Mutating a nanobody against a polymerase beta nucleotidyltransferase domain-containing protein

The target is a polymerase beta nucleotidyltransferase domain-containing protein from the Patescibacteria group.

Target sequence: MKTNPLSKYQDKISELAQKHHISYLALFGSHARGEAKQDSDIDLLVDFKRTPDLIELYDAEQDYARLLKKDLDFVTVGGLNKYIKPYILPDLITLYGTRPTSIS

Starting nanobody, numbered sequentially and not by an antibody scheme: EVQLVESGGGQVETGGSLRLSCQASGSTSRIKFSAWFRQRPGKEREFVATIFSASGYTTYGSSVKGRFTISRDNAKSTVYLQMNSLKPEDTAVYYCYALQYFPESWGQGTQVTVSS

A model of the two together, with the target as the first chain:
Amino acid sequence: MKTNPLSKYQDKISELAQKHHISYLALFGSHARGEAKQDSDIDLLVDFKRTPDLIELYDAEQDYARLLKKDLDFVTVGGLNKYIKPYILPDLITLYGTRPTSIS
Amino acid sequence: EVQLVESGGGQVETGGSLRLSCQASGSTSRIKFSAWFRQRPGKEREFVATIFSASGYTTYGSSVKGRFTISRDNAKSTVYLQMNSLKPEDTAVYYCYALQYFPESWGQGTQVTVSS
Repeated sequence: MKTNPLSKYQDKISELAQKHHISYLALFGSHARGEAKQDSDIDLLVDFKRTPDLIELYDAEQDYARLLKKDLDFVTVGGLNKYIKPYILPDLITLYGTRPTSIS
Repeated sequence: EVQLVESGGGQVETGGSLRLSCQASGSTSRIKFSAWFRQRPGKEREFVATIFSASGYTTYGSSVKGRFTISRDNAKSTVYLQMNSLKPEDTAVYYCYALQYFPESWGQGTQVTVSS
């Protein structure tokens, strides 16, 4: 059973996704598996409507870190090594947008 | 840019243990995750373990889960792979890997040989 532990932030998550042209945002790691402790940092998988540069990635990550008041592992879909994907993808909880076909 | 240097490889008998180290230098604060891969003789490079920098979340390849443990020491910019209950099929060159946003980095590799 996948419960969205960030549901109270949903309006602001969506606002930031629109601001930064994000097409997909998902939670993975201990929060997605229901294993996180109160102080656990957050793992986010992100895809953009088009390939961002480093400044765009940094700005988006900082906005979400400020919102969630935690350090983030802010990882792009394109940045996931093909060998690591099978160990992350089964536990994704969608926070915004549509899961891209490259990881469906 | 990040540079990665592995150490700790060597020869060990079946059932033995080794600990690999991967020291990172350069712009290490932007590393999103680190991983270990290995390349066995005549095989493609395969995933061993990963650890995410902020959360500490870990994953393991099925052939090593329960026997290998990835960990980190952020103060030393070092990632470790503790390998226990080693088997001859664990013989490989082990590579350290780190990803910032886009430029990934690989170490040079360290040989692990497990004798029968």

All structures and effects described here come from computation, not from experiment.

1. Is Y57A worth making in the binder? Prediction: Probably not; binding is expected to fall sharply. In the starting design, the first template, Tyr57 of CDR2 lies against the target's Gly29, Ser30 and Arg33. Alanine removes the ring, and the mutant cannot be placed reliably on the target, which suggests that the ring helps seat this loop. Tyr57 stays.

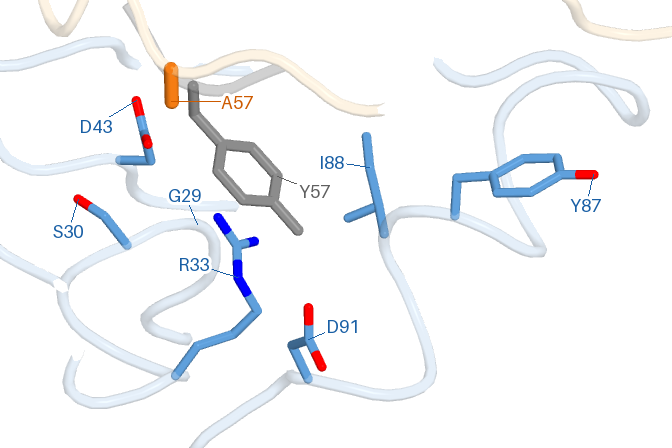
Y57A near target Gly29, Ser30 and Arg33, with the old side chain gray, the new one orange and target residues blue. The close-ups each come from a single predicted structure, whose polar contacts are dashed; the text goes by what most predictions agree on, which may be fewer bonds.

2. Does the L99W mutant hold onto the target as well as the template does? Prediction: Yes, and it is modelled to hold on better. Leu99 in CDR3 touches only the target's Gly79, whereas tryptophan also reaches Val75 and Thr76. The broad indole ring probably covers surface that leucine leaves open. L99W joins the template.

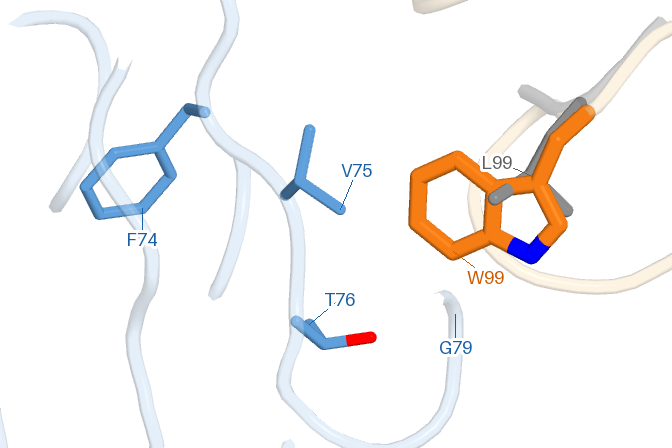
L99W beside target Val75, Thr76 and Gly79.

3. What happens to affinity when A54N and Y101W are introduced together? Prediction: Computed affinity rises. In CDR2, Asn54 keeps alanine's contacts with target Asp71, Leu72 and Asp73, adding packing against Asp41 and Asp73 and hydrogen bonds to Asp73 and the Leu72 backbone. In CDR3, Trp101 retains tyrosine's contacts with target Leu54 and Leu57 and its hydrogen bond to the Phe74 backbone. It trades a hydrogen bond to Glu61 for packing against Tyr58, Glu61 and Phe74. Either mutation could account for the gain, and both are carried forward.

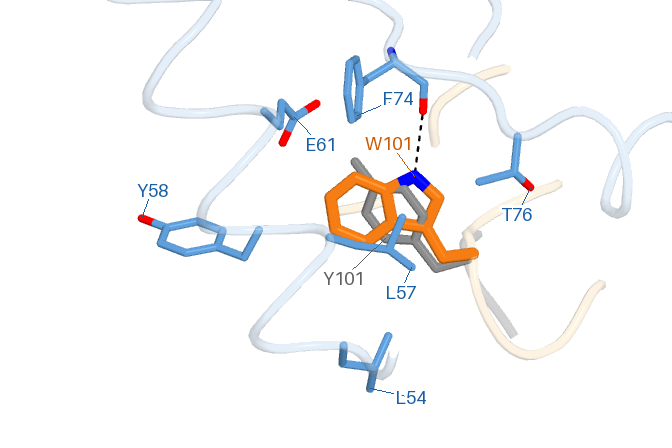
Y101W among target Leu54, Leu57, Tyr58, Glu61 and Phe74.

4. Claim: the mutant with S55Y and F102K binds better than the template. Agree or disagree? Prediction: Disagree; it is expected to bind far worse. Ser55 in CDR2 sits against target Asp41 and hydrogen-bonds to Asp43 and Asp73, while Phe102 in CDR3 rests on target Leu54 and Leu57. No dependable complex emerges for the mutant. Tyrosine may crowd the aspartates, or charged lysine may suit the leucines poorly, but the effects cannot be separated. Neither is kept.

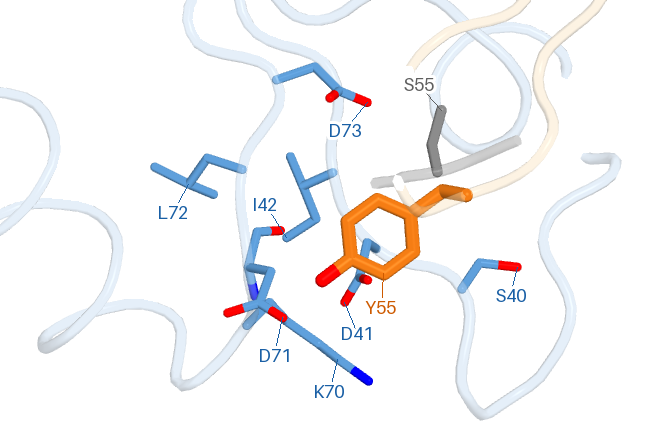
S55Y, laid onto the earlier design's pose, near target Asp41, Asp71 and Asp73.

5. What is the effect of T59I on binding? Prediction: Positive. Thr59 in CDR2 contacts the target's Tyr87, and isoleucine touches Ile88 as well, although the binder's Phe52 loses its own contact with Ile88. A fully nonpolar side chain plausibly fits this hydrophobic stretch of helix better than one bearing a hydroxyl. T59I enters the template.

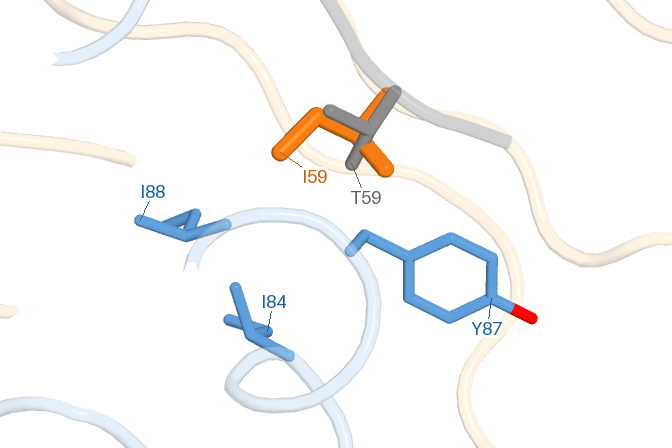
T59I beside target Ile84, Tyr87 and Ile88.

6. Are K32Y and W101Y worth making together? Prediction: Probably not; binding is predicted to fall. In CDR1, Lys32 forms a salt bridge with target Glu61, which Tyr32 replaces with a hydrogen bond while also touching Phe74. The binder's Tyr101 stays on target Leu54 and Leu57 but gives up Tyr58, Glu61 and Phe74 for Pro52 and Thr76, hydrogen-bonding to the Pro52 backbone. The lost charge pair, the lost indole packing or both may be responsible. The template is unchanged.

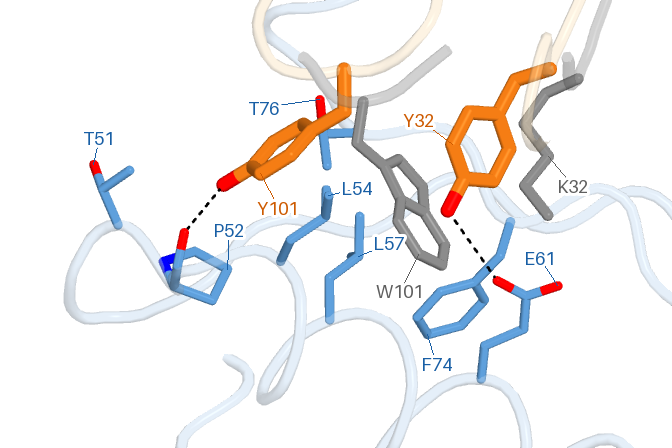
W101Y and K32Y with target Pro52, Leu54, Leu57, Glu61 and Phe74.

7. With Y57H and Y97F, does the binder hold on as well as before? Prediction: No, its modelled hold is much weaker. In the template, Tyr57 lies against target Gly29 and Arg33, and Tyr97 in CDR3 only grazes target Asn81. The mutant's position on the target is too uncertain to assign contacts. The Y57A result makes the smaller, more polar histidine a suspect, though Y97F may contribute. Both are dropped.

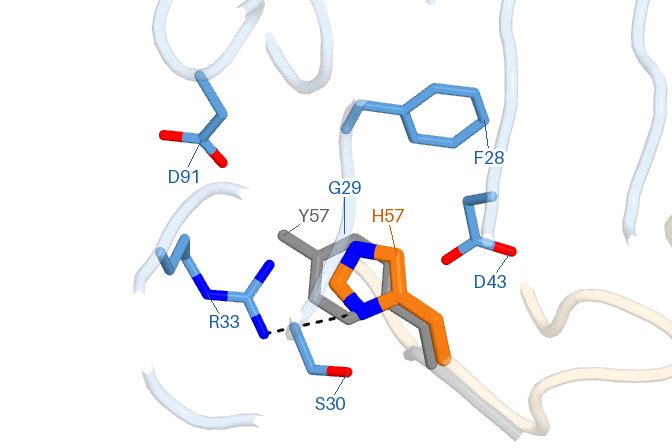
Y57H near target Gly29, Ser30 and Arg33.

8. How does affinity respond when W101R is introduced? Prediction: Computed affinity falls steeply. The binder's Arg101 gains a salt bridge with target Glu61 and still touches Leu57. However, it loses tryptophan's packing against Leu54, Tyr58 and Phe74, along with the hydrogen bond to the Phe74 backbone. A charge pair apparently cannot replace a broad ring on this largely hydrophobic patch. Trp101 stays.

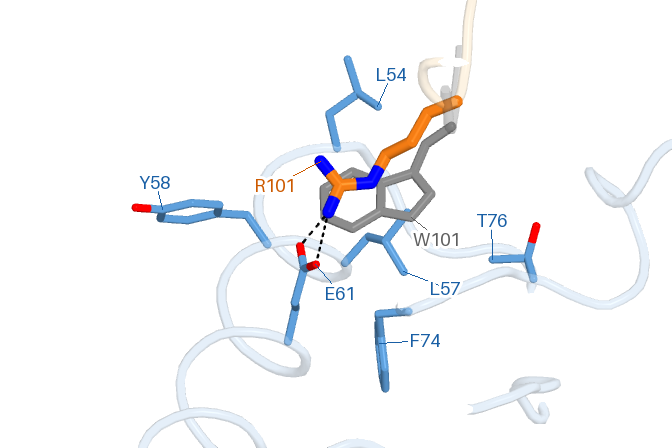
W101R among target Leu54, Leu57, Tyr58, Glu61 and Phe74.

9. Claim: the F102M mutant is a better binder than the template. Agree or disagree? Prediction: Disagree; the two are expected to bind about equally. The binder's Phe102 touches target Leu54 and Leu57, while methionine reaches only Leu54. A flexible nonpolar chain seems able to stand in for the ring here. With no clear gain, the template keeps Phe102.

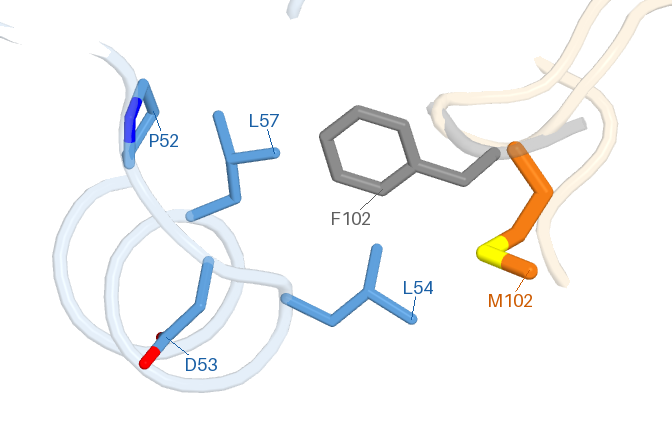
F102M beside target Leu54 and Leu57.

10. What is the effect of F52W on binding, in brief? Prediction: Strongly negative. Phe52 in CDR2 nestles against target Phe28, Asp73 and Val75. Tryptophan keeps Phe28 and Asp73 but exchanges Val75 for Ile88. That swap alone hardly explains so large a loss; the bigger ring may fit poorly against the target's strand. Phe52 is retained.

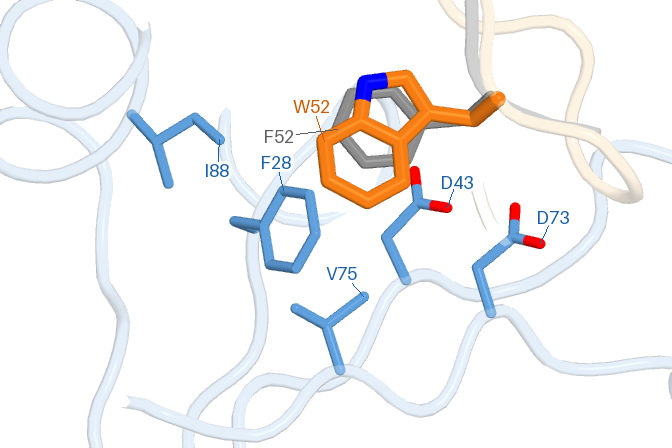
F52W among target Phe28, Asp73, Val75 and Ile88.

11. Is it worth combining F33L with N54A? Prediction: Probably, yes; a gain in binding is expected. In CDR1, Leu33 keeps phenylalanine's contact with target Ile84 but loses Val75. The binder's Ala54 gives up asparagine's extra packing and side-chain hydrogen bonds, retaining contact with target Asp71 and Leu72 and a backbone hydrogen bond to Asp73. Meanwhile, the binder's Thr50 comes to touch Ile84. These changes are mostly losses and do not readily explain the gain, nor can either mutation be credited alone. Both go into the template.

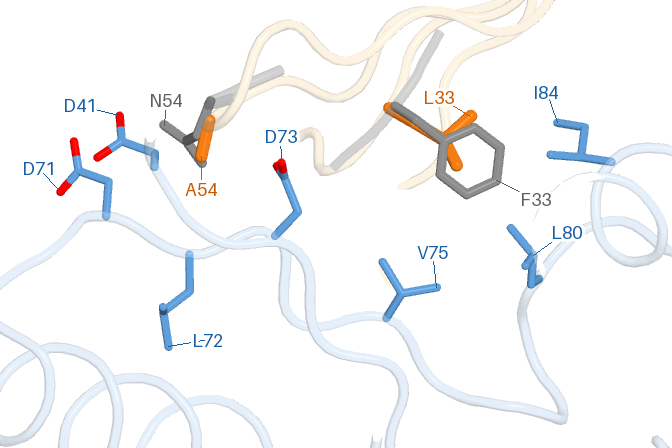
N54A and F33L with target Asp71, Leu72, Asp73, Val75 and Ile84.

12. Does the mutant with S29L and K32Y hold on as well as the template? Prediction: Yes, about as well in the model. Position 29 in CDR1 makes no lasting target contact as serine or leucine. Tyr32 replaces lysine's salt bridge to target Glu61 with a hydrogen bond and leans on Glu61 and Asp73. The binder's Arg30 picks up salt bridges to both and a hydrogen bond to the target's Leu72 backbone, which may compensate. Neither mutation is adopted.

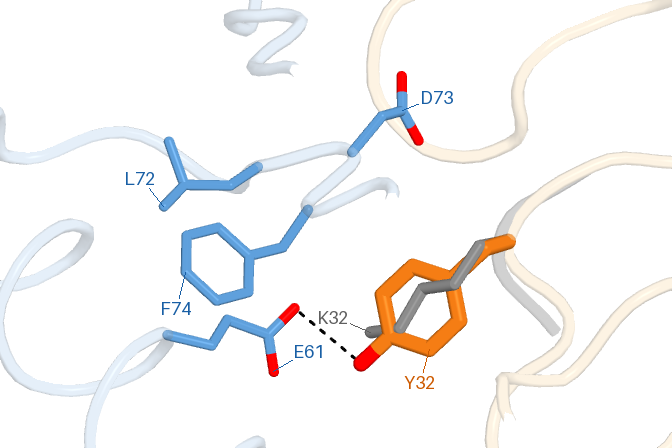
K32Y near target Glu61, Leu72, Asp73 and Phe74.

13. What happens to affinity when S29L is paired with W101R? Prediction: Modelled affinity drops a long way. The binder's Leu29 again finds no stable partner. Arg101 pairs with target Glu61 and touches Leu57 but leaves Leu54, Tyr58 and Phe74, while the binder's Ala54 gains packing against target Asp73. The resemblance to mutant 8 points to arginine as the likely cause. The template stands.

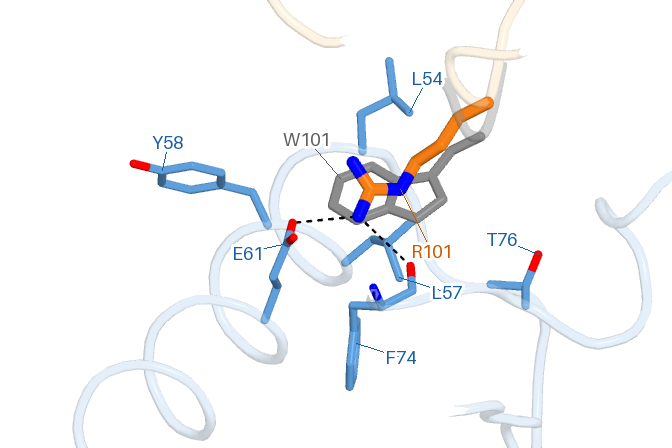
W101R with target Leu54, Leu57, Tyr58, Glu61 and Phe74.

14. Claim: Y57Q makes a better binder than the template. Agree or disagree? Prediction: Disagree; computed binding is worse. The binder's Gln57 hydrogen-bonds to target Arg33 and the Ser30 backbone, in place of tyrosine's packing against Gly29 and Arg33. The binder's Ala54 also settles against target Asp73. As with the earlier replacements at position 57, the site appears to prefer tyrosine's large, flat ring, even when hydrogen bonds are on offer. Tyr57 stays.

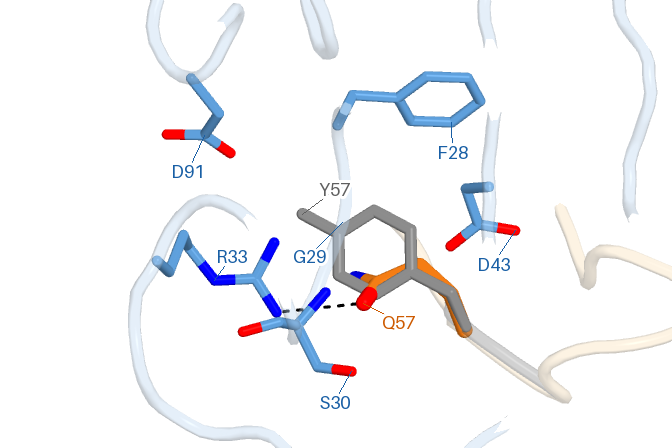
Y57Q near target Gly29, Ser30 and Arg33.

15. Would S55N together with W101Q be worthwhile? Prediction: Probably not; a large loss of binding is expected. The mutant has no trustworthy bound arrangement, so only the old contacts offer clues. Asparagine may disturb the hydrogen bonds from the binder's Ser55 to target Asp43 and Asp73, and glutamine lacks the ring that Trp101 lays across target Leu54, Leu57, Tyr58 and Phe74. Their separate costs are unknown, and neither is kept.

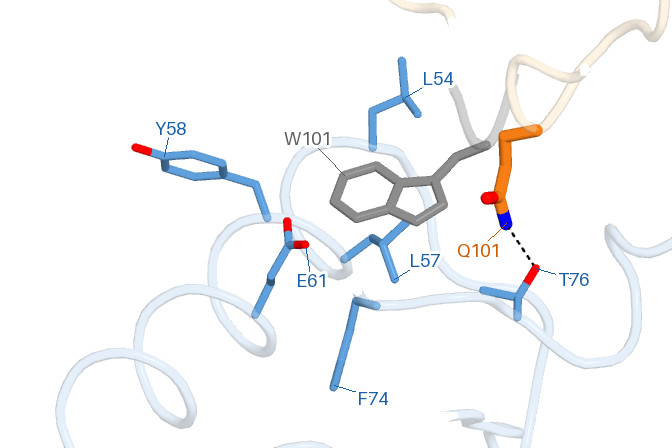
W101Q among target Leu54, Leu57, Tyr58, Glu61 and Phe74.

16. With W101R alone on the current template, does the binder hold on as well as before? Prediction: No, it is modelled to hold on far less well. The binder's Arg101 again touches target Leu57 and forms a salt bridge with Glu61, at the expense of Leu54, Tyr58 and Phe74. A loss like that of mutant 13 therefore arises without S29L, probably from uncovering this patch. Trp101 is retained.

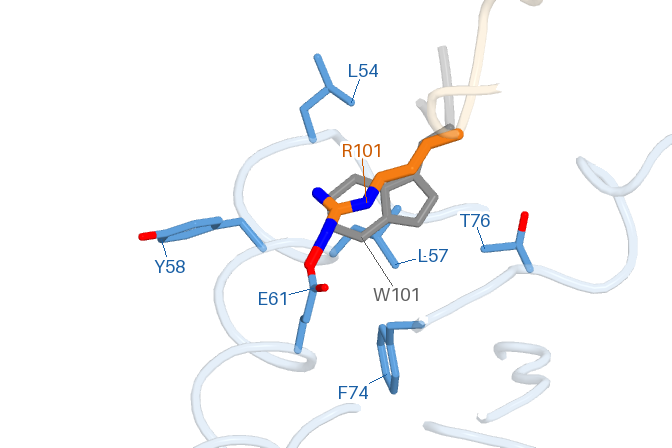
W101R beside target Leu54, Leu57, Tyr58, Glu61 and Phe74.

The best design overall is mutant 11, which carries F33L, T59I, L99W and Y101W, with position 54 back at its original alanine. It is predicted to bind far better than the starting nanobody, and its interface is modelled with confidence.

Final sequence: EVQLVESGGGQVETGGSLRLSCQASGSTSRIKLSAWFRQRPGKEREFVATIFSASGYTIYGSSVKGRFTISRDNAKSTVYLQMNSLKPEDTAVYYCYAWQWFPESWGQGTQVTVSS

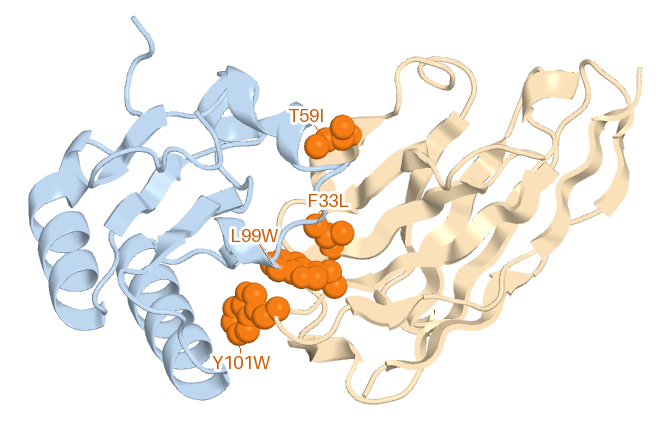
The whole final complex, with the target pale blue, the binder pale orange and the side chains that differ from the start as orange spheres.

What does this target want from a binder? In CDR3, the predictions favor large aromatic side chains: Trp99 over target Val75 and Gly79, and Trp101 across target Leu54, Leu57, Tyr58, Glu61 and Phe74. Each also hydrogen-bonds to the target's backbone in the final model. Binder position 102 accepts either phenylalanine or methionine against target Leu54.

In CDR2, they favor Phe52 against target Phe28 and Val75, Tyr57 against Gly29 and Arg33, and nonpolar Ile59 against Tyr87. The binder's small Ser53, Ala54 and Ser55 make backbone hydrogen bonds to target Asp73, and the Ser55 hydroxyl engages Asp43 and Asp73.

Elsewhere, the binder's Lys32 pairs with target Glu61, and its Leu33 and Thr50 touch Ile84. Framework Phe37 and Phe47, which are never mutated here, together cover target Asn81, Tyr83, Ile84 and Tyr87.

The predictions argue against replacing the binder's Trp101 with arginine, shrinking Tyr57 or enlarging Phe52 to tryptophan. Larger residues at 55, glutamine at 101 and lysine at 102 also look risky, though they appear only in double mutants. At positions 57 and 101, ring packing is predicted to be worth more than the hydrogen bonds or salt bridge gained by giving it up.